Scientist: What is the target?

Colleague: A nucleotidyltransferase family protein from a Caldilineaceae bacterium, possibly just one domain of it.

Scientist: And where is the site? Here are the sequences.

Target: MTEKVELEPILQTIRNVQPELRERYHADIVGLFGSIVRGDQTASSDIDILVDLGQDAGLFDLVELSIFMEELLKRKVDAVPADSLRSELRETVMASIHPL

Starting nanobody: DVQLVESGGGSVQAGGSLRLSCAASGKTFEVLAMGWFRQAPGKEREGVAAGSFDDGSEYYADSVKGRFTVSLDNAENTVYLQMNSLKPEDTALYYCAAIAIPDYTSPDGLIRLYWGQGTQVTVSS

Backbone model:
């Protein structure tokens, strides 16, 4: 059974935890992108999140943020650091981003 | 795509040692960092140790510093965790994690996080 995932409940859930994300992970969620923003998502689709991480953030911070978000949203989350976008993809991602 | 396979878990008495390994495999992938995380029953998954393939930086949780050593084999895309002076509190399911580009020939180019299935470490008193 395929259940469609609605964008607005996810956005509201993320907004509610933004202060904790900043405090625990030094992270700001910039927005969502990918299939969930386009409306192409399925029940098995990952949620793509663009994040601003602090200068000192490392592998542990990215992983712990991803785990936290997956537990919160009950779905697989791909957290992509904004600084890691290759230039050829940056315009496409930023053009399709849905801000919080 | 990238697949991670852990090995080396098992049972040992307190004070003992174990060595975990995790190898990344796939086509045309590039691994940027690998590390170890663990989850004990009823607890959140936590970081243990990690290393960067780019600059060789190593990171350790405070609870394991001096006892655990992470090491990387770039040629084999493998991370190891040498665990010495094990304590019952180290009992957990240990997961390998990697940050990797799954196909550097693809125009997608996104860095992604991959997980292994986990290997159990049990330390008895």
């Amino acid at each position: 059974m395929t259940e469609k995932v609605e964008l607005e409940p996810i956005l509201q859930t993320i907004r509610n935890v933004q202060p904790e994300l900043r405090e625990r992970y030094h992270a700001d969620i910039v927005g969502l992108f990918g299939s969930i923003v386009r409306g192409d998502q399925t029940a098995s689709s990952d949620i793509d999140i663009l994040v601003d991480l602090g200068q000192d953030a490392g592998l542990f911070d990215l992983v712990e943020l991803s785990i936290f978000m997956e537990e919160l949203l009950k779905r697989k989350v791909d957290a992509v650091p904004a600084d890691s976008l290759r230039s050829e993809l940056r315009e496409t991602v930023m053009a399709s981003i849905h801000p919080l | 795509d990238v697949q991670l396979v852990e090995s080396g878990g098992g049972s040992v008495q307190a004070g003992g040692s174990l060595r975990l390994s995790c190898a990344a495999s796939g086509k045309t992938f590039e691994v940027l960092a690998m590390g170890w995380f663990r989850q004990a029953p009823g607890k959140e998954r936590e970081g243990v140790a990690a290393g960067s393939f780019d600059d060789g930086s190593e990171y350790y949780a405070d609870s394991v510093k001096g006892r655990f050593t992470v090491s990387l084999d770039n040629a084999e895309n493998t991370v190891y965790l040498q665990m010495n002076s094990l304590k019952p509190e180290d009992t957990a399911l240990y997961y390998c994690a990697a940050i990797a580009i799954p196909d550097y020939t693809s125009p997608d180019g996104l860095i992604r996080l991959y997980w292994g299935q986990g290997t159990q470490v049990t330390v008895s008193s």

Colleague: It spans a largely hydrophobic helix bearing the target's Leu59, Phe60, Leu62 and Val63, strands carrying Asp48 and Asp78, and the stretch around Arg86. Numbering is sequential along each chain, with no antibody scheme. All the structures and binding outcomes here are computed, not measured.

Scientist: Would the nanobody's Tyr104→Trp mutant be a stronger or a weaker candidate?

Colleague: Neither; it is predicted to be equivalent. Either ring at this CDR3 position only grazes the target's Arg86, so the extra aromatic surface seems to go unused. The starting design remains the baseline.

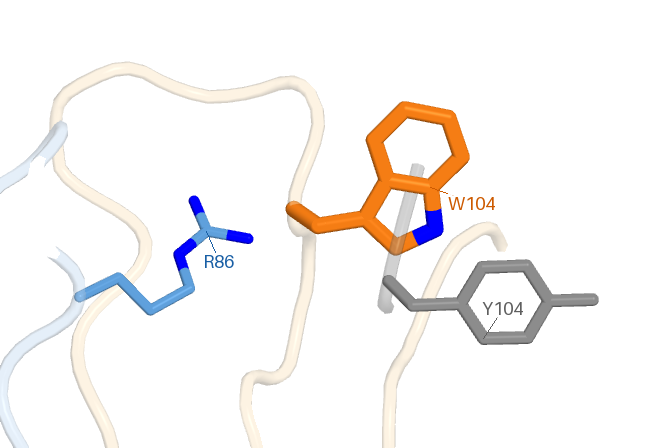
Tyr104→Trp beside the target's Arg86, with the old side chain in gray, the new one in orange and target residues in blue. Here and below, any dashes link polar atoms that lie close in one sampled model; the text counts only contacts that most of the models share.

Scientist: Could Ile99→Lys/Leu110→Tyr weaken the interaction?

Colleague: Unlikely; predicted binding stays similar, and the baseline stands. In CDR3, Lys99 keeps isoleucine's contact with the target's Leu62 but not Leu59. Tyr110 still meets the target's Phe33, trading Leu89 for Val93. The target's Arg86 gains a salt bridge from the binder's Glu30 and loses a backbone hydrogen bond with the binder's Ser106. These exchanges may cancel out.

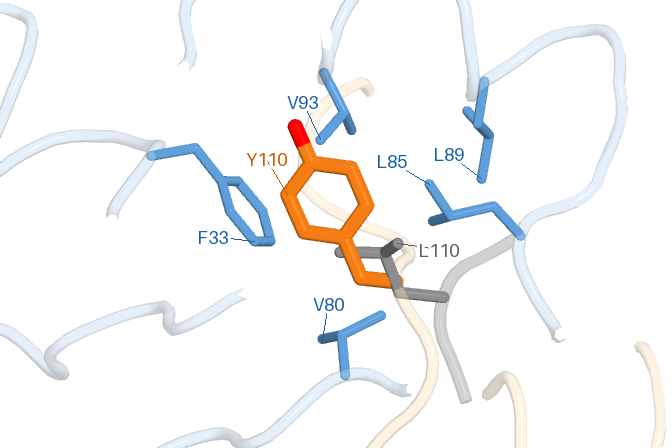
Leu110→Tyr with the target's Phe33, Val80, Leu85, Leu89 and Val93.

Scientist: Is Tyr59→Asn/Ile99→Met predicted to be the better binder?

Colleague: Yes, predicted better, and it becomes the baseline. The binder's Asn59, in CDR2, lies against the target's Phe60 as tyrosine does. Met99 keeps the target's Leu62 and gives up Leu59. Flexible methionine may settle more comfortably there, but the contacts don't explain the gain, and neither mutation can be credited alone.

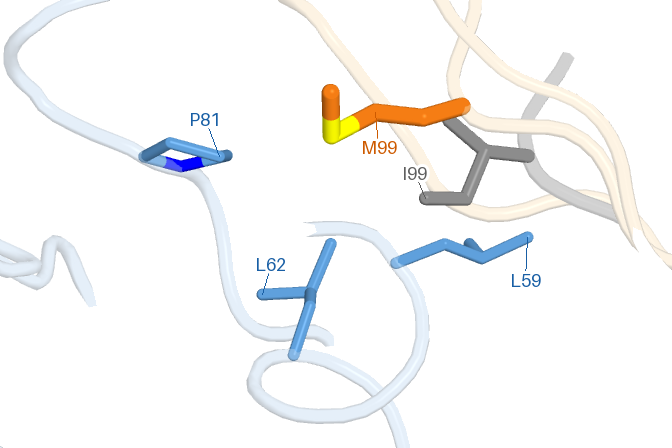
Ile99→Met with the target's Leu59, Leu62 and Pro81.

Scientist: Would Ala98→Thr/Ser106→Thr/Arg112→Asn/Leu113→Val disrupt binding?

Colleague: Yes, binding is predicted to suffer, so the baseline stays. Within CDR3, neutral Asn112 cannot replace arginine's salt bridges to the target's Asp48 and Asp78, a plausible cause. Thr98 loses a light touch on the target's Leu59, while Val113 retains Val63. The binder's positions 104 and 106 lose backbone hydrogen bonds to the target's Arg86. New contacts, from the binder's Glu30 to Arg86 and Leu110 to Leu89, apparently don't compensate.

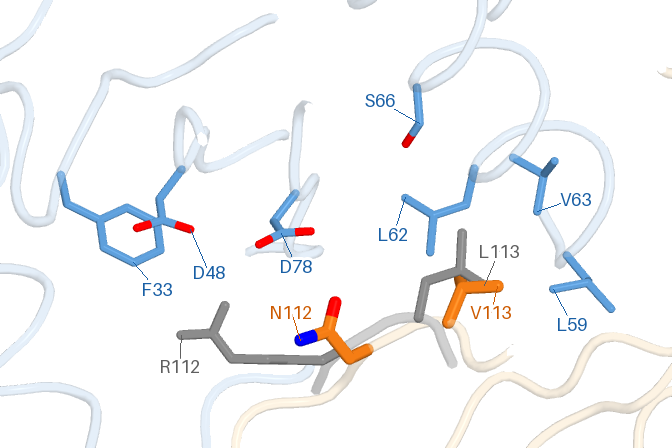
Leu113→Val/Arg112→Asn with target residues including Asp48, Leu62, Val63 and Asp78.

Scientist: Would Ala50→Ile tighten or loosen the grip?

Colleague: Loosen it, by prediction, so we keep alanine. Both side chains at this CDR2 position meet the target's Leu59 and Phe60. With isoleucine, though, the binder's framework Phe37 loses Leu59 while Met99 picks it up. That suggests a snug spot where extra bulk displaces good packing.

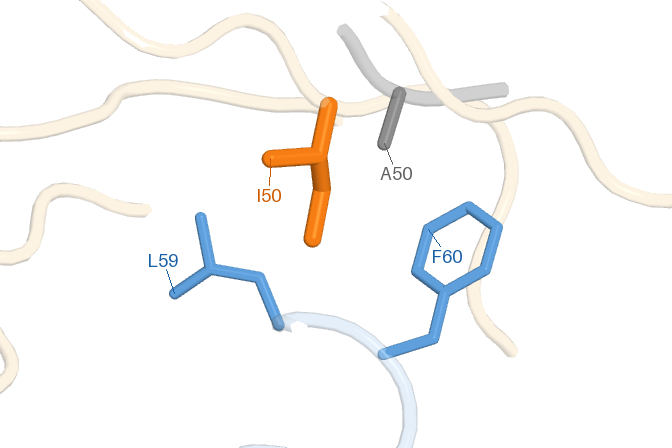
Ala50→Ile with the target's Leu59 and Phe60.

Scientist: What would you anticipate from Met99→Leu/Asp108→Gly/Leu110→Met/Ile111→Gly?

Colleague: A predicted improvement, giving a new baseline. Leu99 adds the target's Pro81 to Leu62, and Met110 adds Val80 to Phe33. Gly111 swaps isoleucine's packing against the target's Pro81 and Ser84 for a backbone hydrogen bond to Ser84. Gly108 brushes the target's Leu89, where aspartate has no lasting contact. The binder's Tyr104 and Leu113 also settle against Arg86 and Leu62, respectively. The glycines may let CDR3 lie closer, though the credit belongs to the whole set.

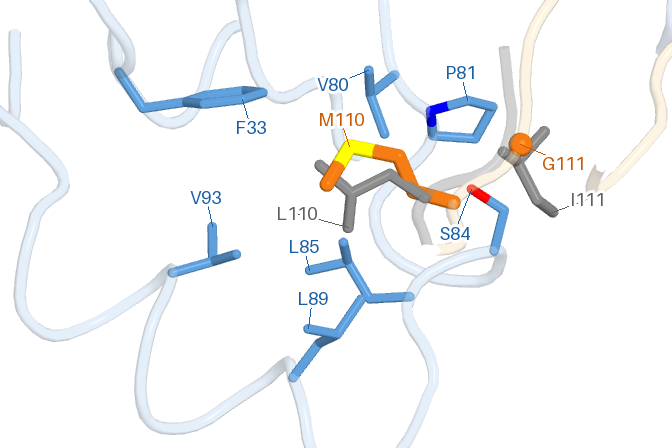
Leu110→Met/Ile111→Gly with target residues including Phe33, Val80, Pro81 and Ser84.

Scientist: Is Ile101→Thr/Ser106→Pro/Gly111→Ser/Arg112→Met a stronger or a weaker candidate?

Colleague: Weaker, the predictions say, and it is set aside. Met112 forfeits the salt bridge to the target's Asp78, and Ser111 the backbone hydrogen bond to Ser84, leaving only glancing contacts. Thr101 merely skims the target's Arg86, which isoleucine rests against, and the binder's Tyr104 loses its packing there too. Position 106 makes no lasting contact either way. Several losses could share the blame.

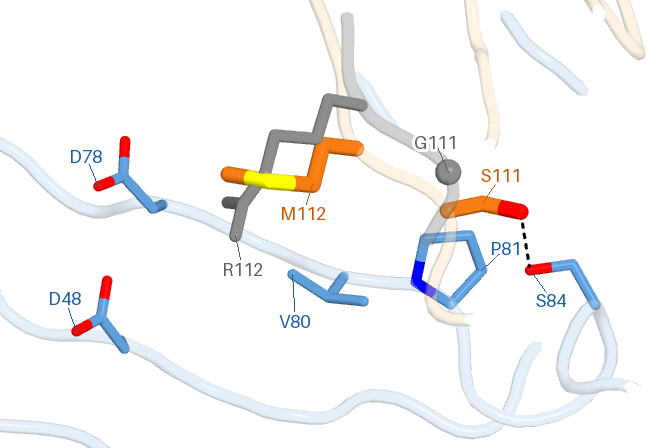
Gly111→Ser/Arg112→Met with the target's Asp48, Asp78, Val80, Pro81 and Ser84.

Scientist: Could Gly35→Asp/Asn59→Arg weaken the interaction?

Colleague: Yes, it likely weakens it, so the baseline holds. Glycine in CDR1 only grazes the target's Leu59, whereas Asp35 presses a charge against Leu59 and Phe60, which is probably costly. The binder's Arg59 just brushes the target's Phe60 and Asp61. Its Phe37 and Ala50 lose Leu59, and Tyr104 loses Arg86, although framework Arg45 and Trp115 gain the target's Ile67.

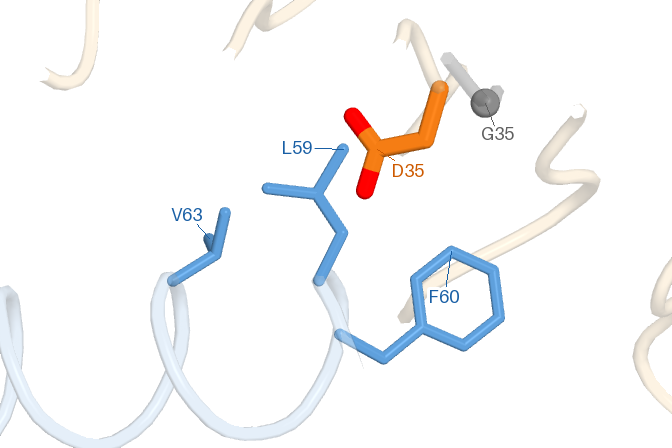
Gly35→Asp with the target's Leu59, Phe60 and Val63.

Scientist: Is Met34→Ile/Leu99→Met predicted to bind better?

Colleague: No, predicted worse, and neither is kept. Position 34 in CDR1 stays at the fringe of the target's Leu59, and Met99 meets Leu62 and Pro81 just as leucine does. The contacts don't account for the decline.

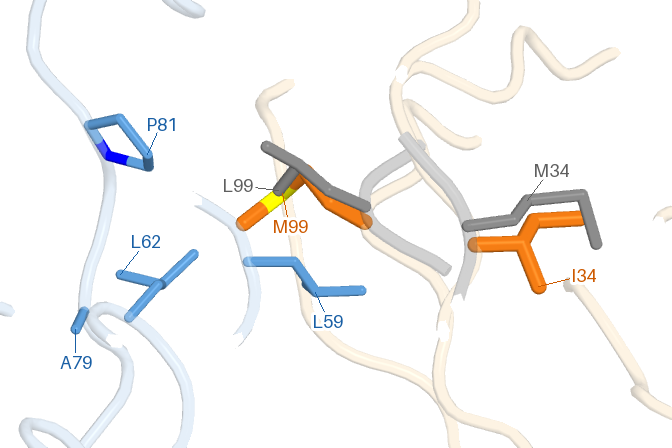
Leu99→Met/Met34→Ile with the target's Leu59, Leu62, Ala79 and Pro81.

Scientist: Would Pro107→Gly disrupt binding?

Colleague: No, it enhances predicted binding and becomes the baseline. Gly107 itself loses proline's faint contact with the target's Leu89, but its neighbors gain. The binder's Tyr104 now hydrogen-bonds to the target's Glu88 and rests on Leu89, and Gly109 forms a backbone-to-backbone hydrogen bond with Arg86. Removing the rigid proline ring probably lets CDR3 adopt a better-fitting shape.

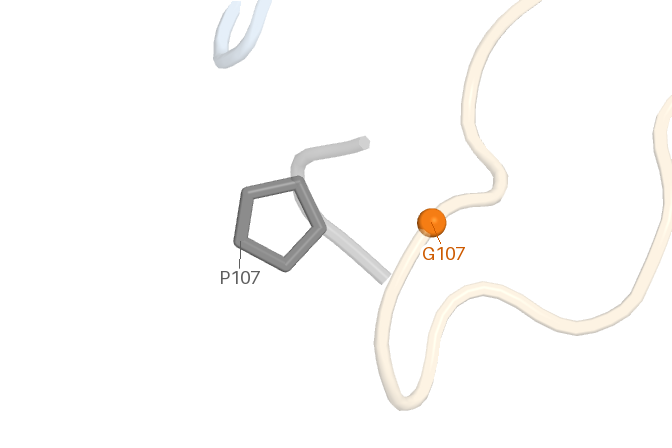
Pro107→Gly, with the old binder laid onto the new pose and no target residue near enough to draw.

Scientist: Would Pro102→Val tighten or loosen the grip?

Colleague: Neither, in the prediction, so proline stays. Neither residue makes lasting contact with the target, and this part of CDR3 seems to tolerate the swap.

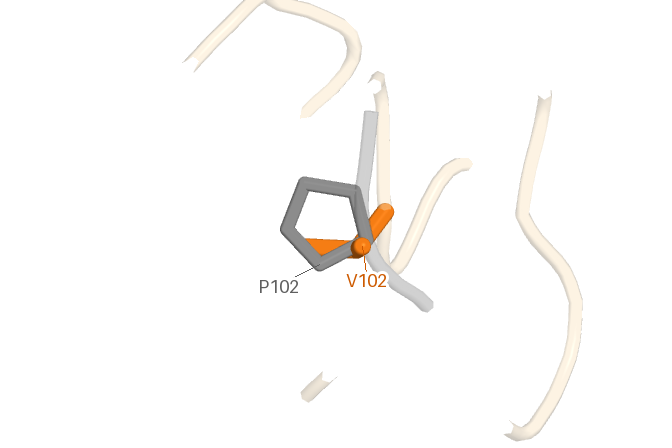
Pro102→Val, with no target residue near enough to draw.

Scientist: What outcome would you anticipate for Leu99→Ser/Tyr104→Glu?

Colleague: A predicted decline, leaving the baseline unchanged. Small, polar Ser99 gives up leucine's packing against the target's Leu62 and Pro81, and the binder's Leu113 loses Leu62 as well. Glu104 drops tyrosine's contacts with the target's Glu88 and Leu89, and Glu88 may repel it. Either mutation could be responsible.

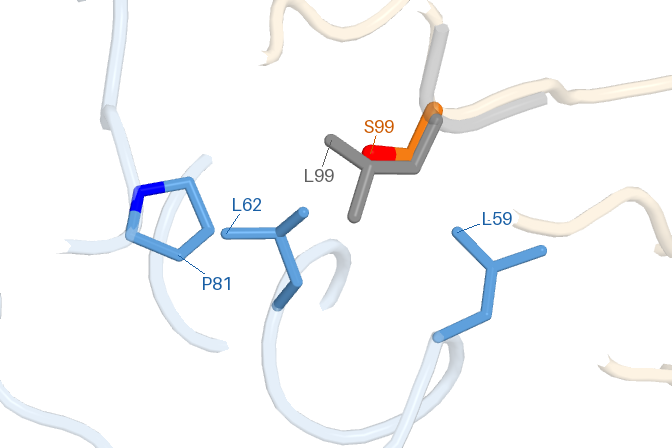
Leu99→Ser with the target's Leu59, Leu62 and Pro81.

Scientist: Would Ala33→Ser/Ser52→Tyr make a stronger or a weaker candidate?

Colleague: Stronger, as modelled, and both are carried forward. In CDR2, serine has no stable contact, but Tyr52 lies over the target's Gly58 and Leu59 and hydrogen-bonds to the Leu59 backbone. Tyrosine suits such a spot, offering a flat ring and a polar tip. The binder's Ser33, in CDR1, only skims Leu59 as alanine does, and Tyr104 lets go of the target's Leu89. Tyr52 is the likelier contributor, though it isn't isolated.

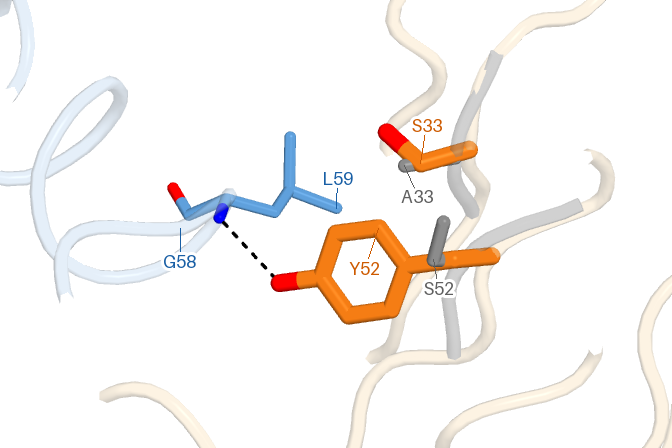
Ser52→Tyr/Ala33→Ser with the target's Gly58 and Leu59.

Scientist: Could Gly109→Pro/Leu113→Ile weaken the interaction?

Colleague: Yes, it is expected to, so the baseline stays. Pro109 lies against the target's Arg86 and Leu89 but loses glycine's backbone hydrogen bond with Arg86. Proline has no amide hydrogen and restricts the loop, which may explain the cost. Ile113 keeps leucine's contacts with the target's Leu62 and Val63.

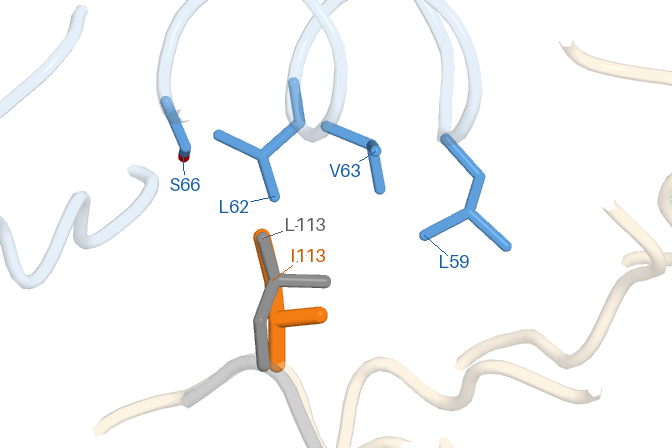
Leu113→Ile with the target's Leu59, Leu62, Val63 and Ser66.

Scientist: Is Ser33→Tyr/Leu99→Phe predicted to be the better binder?

Colleague: No, predicted far worse, and it is dropped. Tyr33 leans fully on the target's Leu59, and Phe99 adds Ser84 to Leu62 and Pro81, yet the binder's Met110 loses the target's Leu85. The large rings may crowd an already filled interface, so more contact needn't mean a better fit.

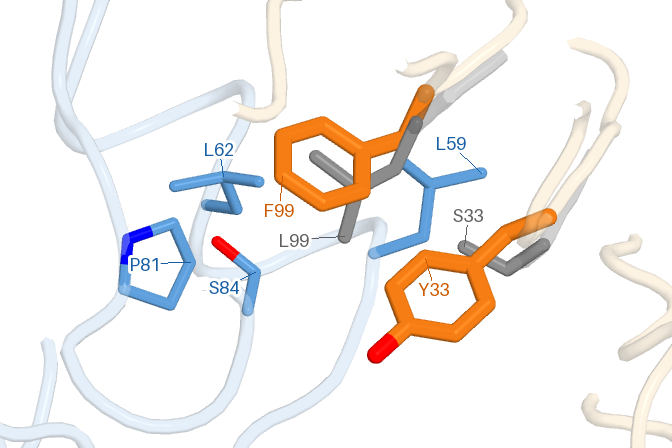
Leu99→Phe/Ser33→Tyr with the target's Leu59, Leu62, Pro81 and Ser84.

Scientist: Would Phe53→Trp disrupt binding?

Colleague: No, predicted binding looks undisturbed, and the baseline keeps phenylalanine. Neither ring at this CDR2 position engages the target in any lasting way.

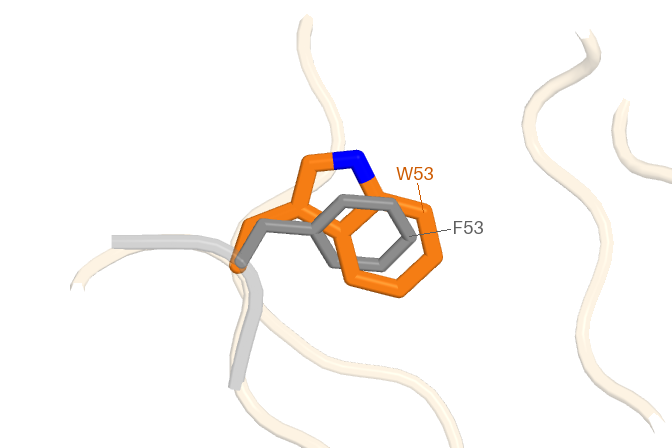
Phe53→Trp, with no target residue near enough to draw.

Scientist: Which design comes out best overall?

Colleague: The one carrying Ala33→Ser/Ser52→Tyr/Tyr59→Asn/Ile99→Leu/Pro107→Gly/Asp108→Gly/Leu110→Met/Ile111→Gly. It is predicted to bind far better than the starting design, with a confidently modelled interface.

Final nanobody: DVQLVESGGGSVQAGGSLRLSCAASGKTFEVLSMGWFRQAPGKEREGVAAGYFDDGSENYADSVKGRFTVSLDNAENTVYLQMNSLKPEDTALYYCAALAIPDYTSGGGMGRLYWGQGTQVTVSS

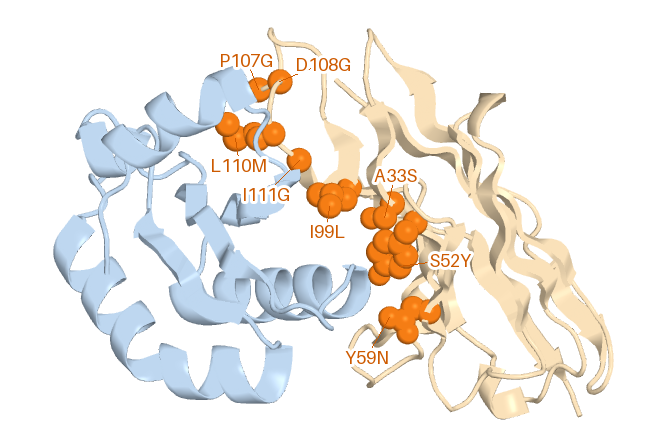
The whole final complex, with the target in pale blue, the binder in pale orange and side chains that differ from the start as orange spheres.

Scientist: So what does this target want from a binder?

Colleague: The predictions favor close-fitting hydrophobic cover for the target's helix from Leu59 to Val63, supplied by the binder's Phe37, small Ala50, Leu99, Leu113 and Trp115. Tyr52 adds a ring and a hydrogen bond at the helix's start, and flexible Met110 covers the target's Phe33, Val80 and Leu85.

On the polar side, they favor a positive Arg112 facing the target's Asp48 and Asp78, Tyr104 hydrogen-bonding to Glu88, and Ile101 against the side of Arg86. They also favor a glycine-rich CDR3, with Gly107 apparently freeing the loop so that Gly109 can bond to the target's Arg86, while Gly111 bonds to Ser84.

They disfavor extra bulk at the binder's position 50. With less certainty, since these mutations come in combinations, they also disfavor a charge at 35, large rings at 33 and 99, serine at 99 or 111, glutamate at 104, proline at 109 and losing the charge at 112.